Researcher: A glutamate sits among the aromatic and aliphatic side chains on the target's strands. How does an 80-residue minibinder handle that site?
The target, an HP0268 family nuclease from Helicobacter anatolicus: MELKLAKIDHNVESNTITLEEIIKAAQSEKFFYFAQENKEKDLQKVMQNFIDKNRFAKLSKVSYGLDEKDFVYELHII
The starting binder: SKLLRFMRIQRKLMRIFKEYKKRFEKLKKKGMSEKELEKLLKELRRDVKKLIKEEKASPEEEKHLMEHLEEFMEYLRRMA

Modeller: That glutamate is target E74, which hydrogen-bonds to binder Q10 on helix 1 and H64 and H68 on helix 3. Every structure and binding effect here is computed, not measured. Each round mutates the best design so far and is compared with it.

Researcher: On helix 1, L4, F6 and K18 touch target I8, V62 and E29 respectively. How would you characterise L4->R, F6->I and K18->S together?

Modeller: Favourable: predicted binding improves, and all three carry forward. The same partners remain, and R4 adds a salt bridge to target D9. That charge pairing may help, though no mutation is isolated.

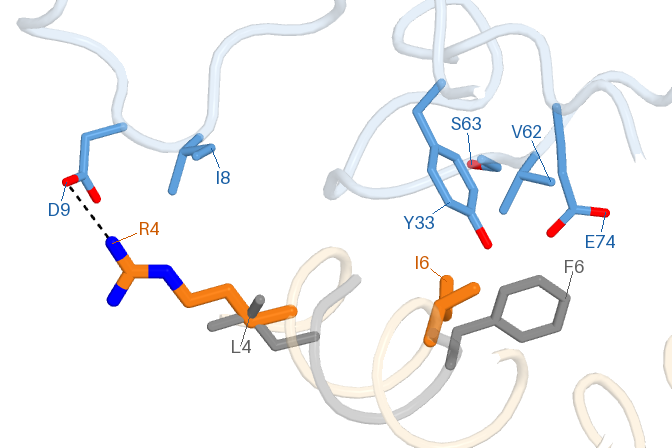
F6->I and L4->R near target I8, D9 and V62, with old side chains gray, new ones orange and target residues blue. These views use one predicted model apiece and draw its polar contacts as dashes; the description keeps to bonds found in a majority of the models.

Researcher: Y75 on helix 3 rests against target R55 and F56 and hydrogen-bonds to the N54 backbone. Would Y75->I leave binding unaffected?

Modeller: No, predicted binding drops sharply, with no reliable placement of the binder. Isoleucine lacks both the ring and the hydroxyl that probably secure this end.

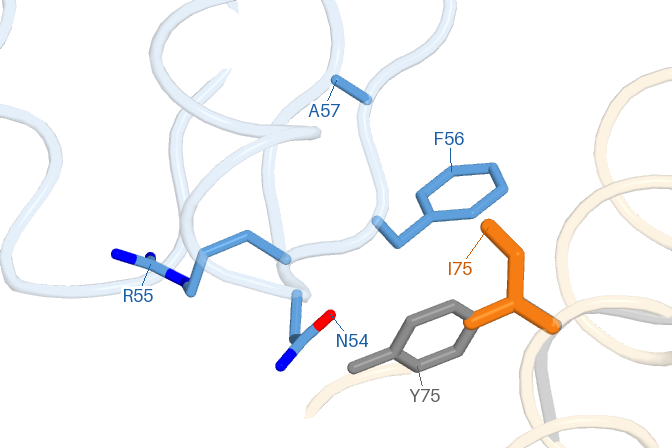
Y75->I, overlaid on the earlier pose, beside target N54, R55 and F56.

Researcher: M7 touches target Y33, Q10 meets target F31 and bonds to E74, and S18 touches target E29. Would M7->N, Q10->N and S18->A tighten or loosen the grip?

Modeller: Loosen it, the predictions say. N7 still meets Y33, N10 bonds to Y33 and E74, and A18 only grazes E29. Shorter side chains may pack less well despite the added hydrogen bond.

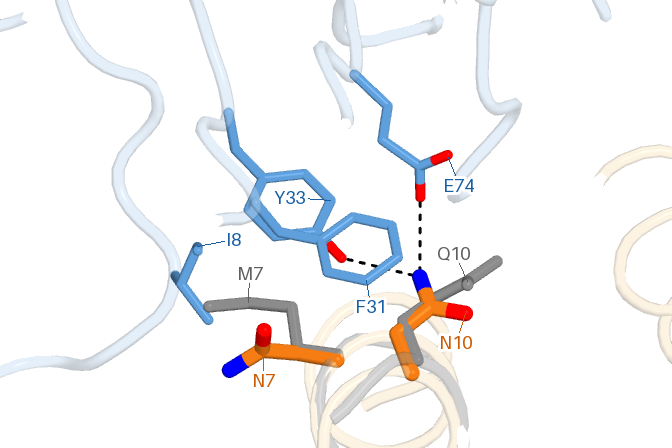
Q10->N and M7->N near target F31, Y33 and E74.

Researcher: L3 touches target V72, Q10 bonds to target E74, and E67 grazes target K58. Is L3->M with Q10->M and E67->Y better, worse or the same?

Modeller: Predicted to be worse. M3 also reaches target Y33 and Y64, and Y67 leans on K58, but M10 keeps only target F31. Losing E74's polar partner may outweigh the extra packing.

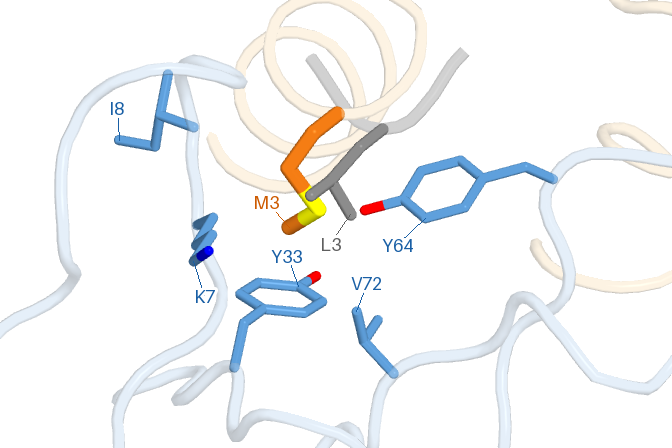
L3->M near target Y33, Y64 and V72.

Researcher: Back to Y75 and its hold on target N54, R55 and F56. Should Y75->L bind worse?

Modeller: Yes, far worse in the model. L75 meets target I78 instead, and helix 1 contacts shift too. A greasy side chain alone apparently cannot replace this tyrosine.

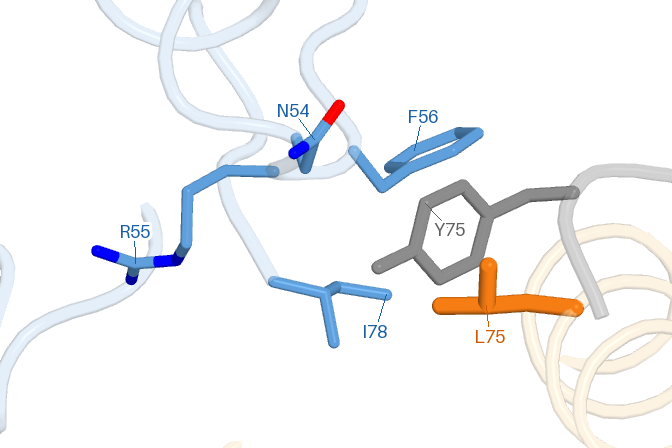
Y75->L with target N54, R55, F56 and I78.

Researcher: E19 on helix 1 has no lasting target contact. Does E19->K improve binding, or is it a liability?

Modeller: Neither; it is predicted to be neutral. K19 finds no steady partner either, which probably explains why reversing the charge matters little.

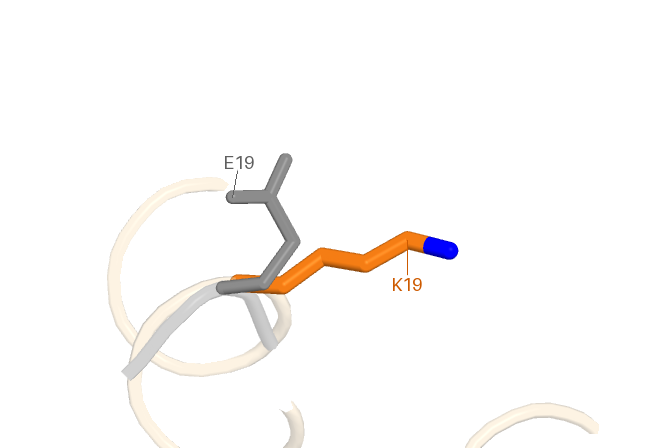
E19->K, with no target residue close enough to draw.

Researcher: Q10 bonds to target E74, S18 touches target E29, and Y75 bonds to target N54. What is the effect of Q10->F, S18->N and Y75->W?

Modeller: Strongly unfavourable for predicted binding. N18 keeps E29, but F10 only brushes target Y33 and E74. W75 covers target R55 and F56 without the backbone bond, and binder E71 loses its salt bridge to target K58. The lost polar links plausibly share the blame.

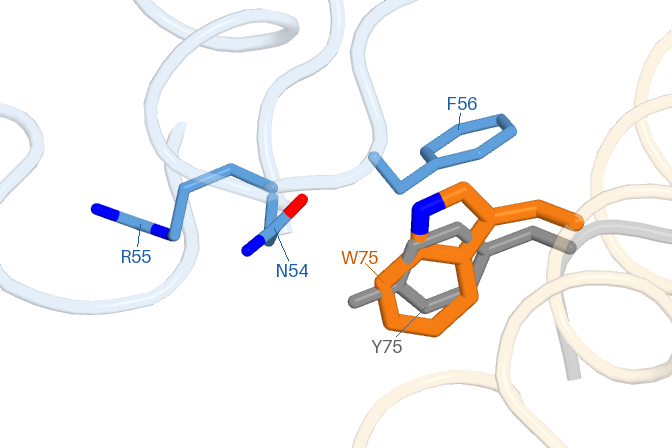
Y75->W beside target N54, R55 and F56.

Researcher: S18 lies against target E29. Would S18->H leave binding unaffected?

Modeller: Yes, predicted binding is essentially unchanged. H18 adds a hydrogen bond to E29, but on a loop where water probably competes for it.

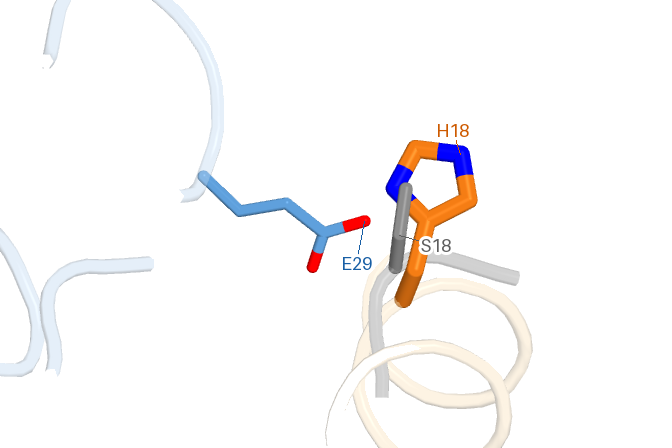
S18->H beside target E29.

Researcher: M14 lies across target E29, K30 and F31. K21, near the like charge of target R55, touches I78 and bonds to its backbone. H64 bonds to target E74. Would M14->L, K21->F and H64->F tighten the grip?

Modeller: They are expected to loosen it greatly, and no dependable pose emerges. Phenylalanine cannot make those hydrogen bonds, though branched leucine could also fit poorly.

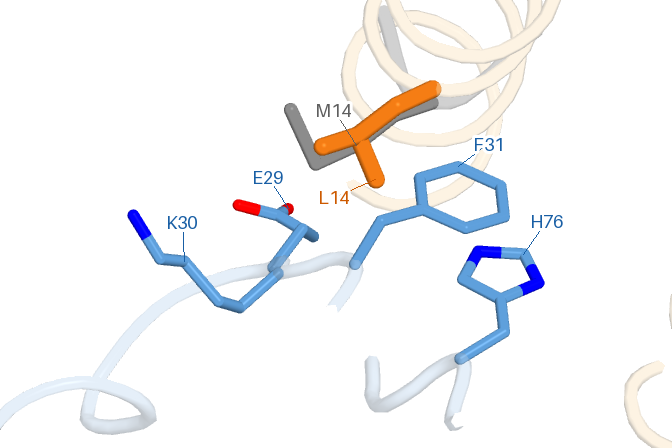
M14->L near target E29, K30 and F31.

Researcher: R4 pairs with target D9, F72 sits against target F56 and I78, and Y75 bonds to target N54. How do R4->N, F72->R and Y75->F compare?

Modeller: Far worse, by prediction. N4 keeps only target I8, R72 pairs with target E29, and F75 moves to I78. Charging a hydrophobic contact while removing the hydroxyl may dislodge helix 3.

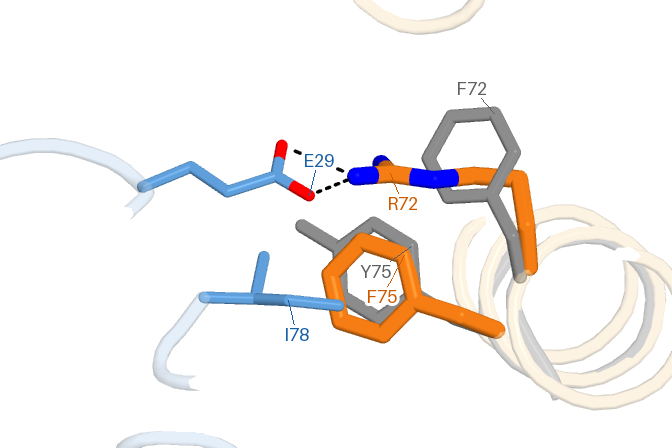
Y75->F and F72->R near target E29 and I78, with the old binder overlaid on the new pose.

Researcher: E67 grazes target K58, E71 salt-bridges to it, and F72 touches target F56 and I78. Should E67->T, E71->K and F72->W bind worse?

Modeller: Yes, predicted binding is much poorer, and the pose is uncertain. K71 could repel K58, and tryptophan could crowd the hydrophobic patch.

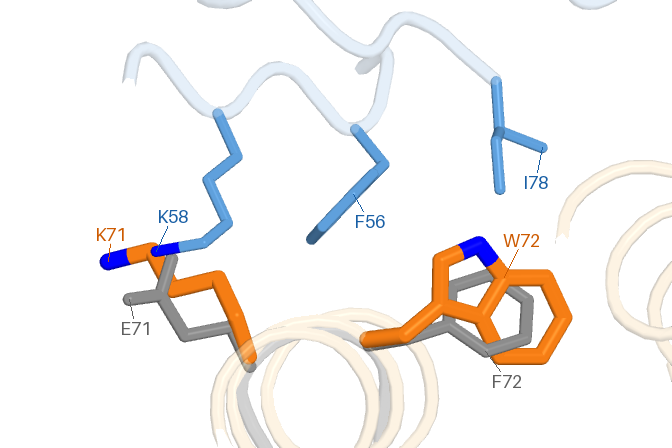
E71->K and F72->W, overlaid on the earlier pose, near target F56, K58 and I78.

Researcher: H64 bonds to target E74. Is H64->T a help or a liability?

Modeller: A predicted liability. T64 makes no lasting contact, and binder H68 loses its own E74 bond. Threonine is probably too short to reach the carboxylate.

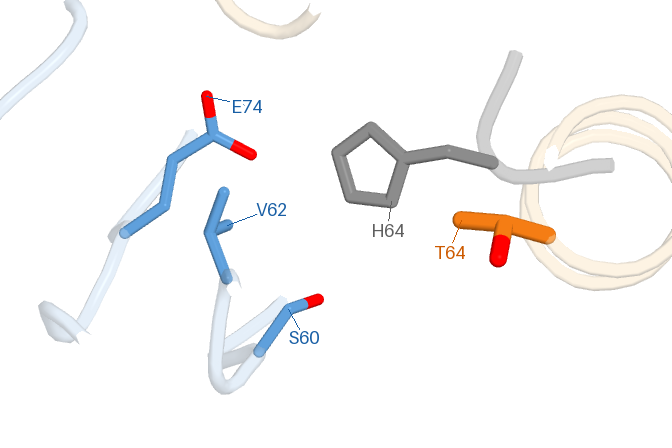
H64->T near target S60, V62 and E74.

Researcher: R4 pairs with target D9, M7 touches target Y33, and E71 pairs with target K58. How would you describe R4->W, M7->Y and E71->Q?

Modeller: Very unfavourable: the model cannot settle on a pose. Neither salt bridge can form, and the added bulk may not fit.

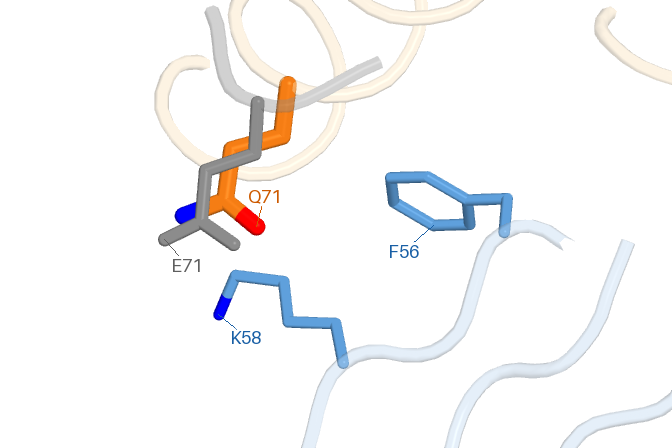
E71->Q beside target F56 and K58.

Researcher: I6 touches target V62. Would I6->H leave binding unaffected?

Modeller: No, predicted binding rises, and this becomes the best design so far. H6 keeps V62 and hydrogen-bonds to target E74. Its ring seems to suit a spot where hydrophobic surface borders a carboxylate.

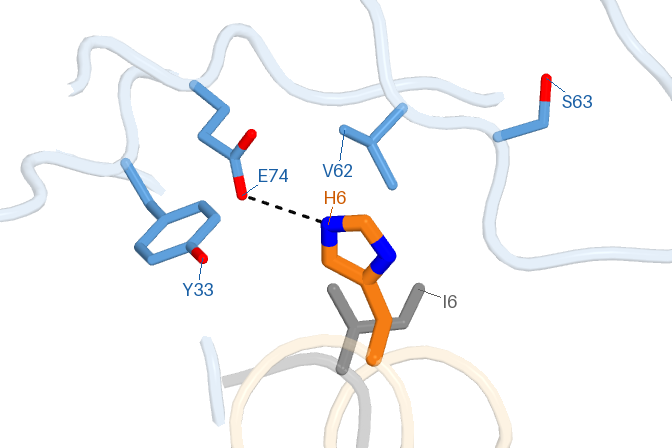
I6->H near target Y33, V62 and E74.

Researcher: Binder K29 has no steady contact, H68 touches target K58 and H76, and E71 meets target F56 and pairs with K58. Would K29->A, H68->I and E71->D tighten or loosen the grip?

Modeller: Tighten it, by prediction, and all three are kept. A29 stays clear, I68 touches K58, and D71 preserves both partners and the salt bridge. Binder H6 gains a bond to target Y33, Q10 switches its bond from target E74 to H76, and R11 reaches target F31. Smaller side chains may let the helices settle, but no single mutation can be credited.

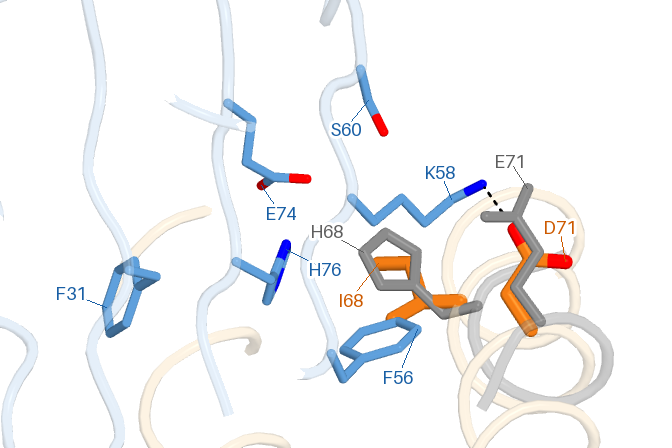
H68->I and E71->D near target F56, K58 and H76.

Researcher: S18 now grazes target E29, E19 has no steady partner, and I68 touches target K58. Is S18->R with E19->K and I68->L better, worse or the same?

Modeller: About the same in the predictions, so they are not kept. R18 bonds to E29's backbone, K19 remains free, and L68 adds target H76. The contacts don't explain why nothing is gained.

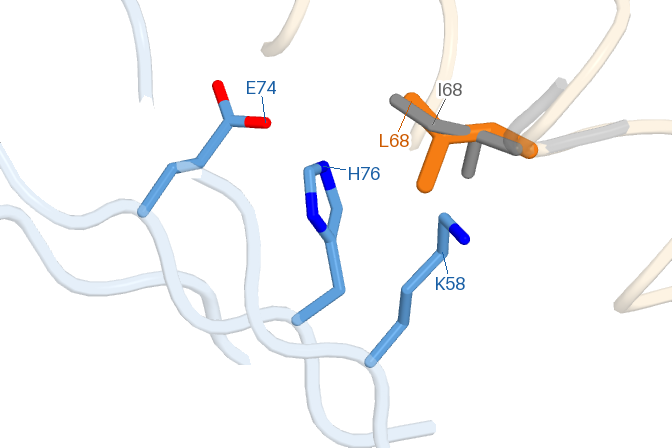
I68->L near target K58, E74 and H76.

Researcher: Which design is best overall?

Modeller: The one with L4->R, F6->H, K18->S, K29->A, H68->I and E71->D. It is predicted to bind far better than the start, with a confidently modelled interface.
Its sequence: SKLRRHMRIQRKLMRIFSEYKKRFEKLKAKGMSEKELEKLLKELRRDVKKLIKEEKASPEEEKHLMEILEDFMEYLRRMA

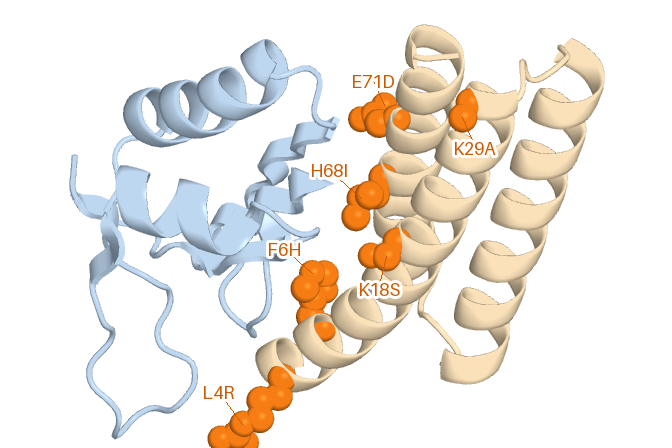
The final complex, target pale blue and binder pale orange, with side chains that differ from the start as orange spheres.

Researcher: What does this target want from a binder?

Modeller: The predictions favour tyrosine at binder 75, covering target R55 and F56 while bonding to the N54 backbone, and histidines at binder 6 and 64 for target E74. Evidence from combined mutations also favours glutamine at binder 10, an acid at 71 for target K58, and arginine at 4 for target D9. Binder L3, M7, M14, F17 and F72 supply hydrophobic packing across target I8, Y33, F31, I78 and F56, while binder 18 and 19 appear tolerant. The predictions argue against replacing Y75, shortening H64, or trading the polar and charged links for hydrophobic bulk.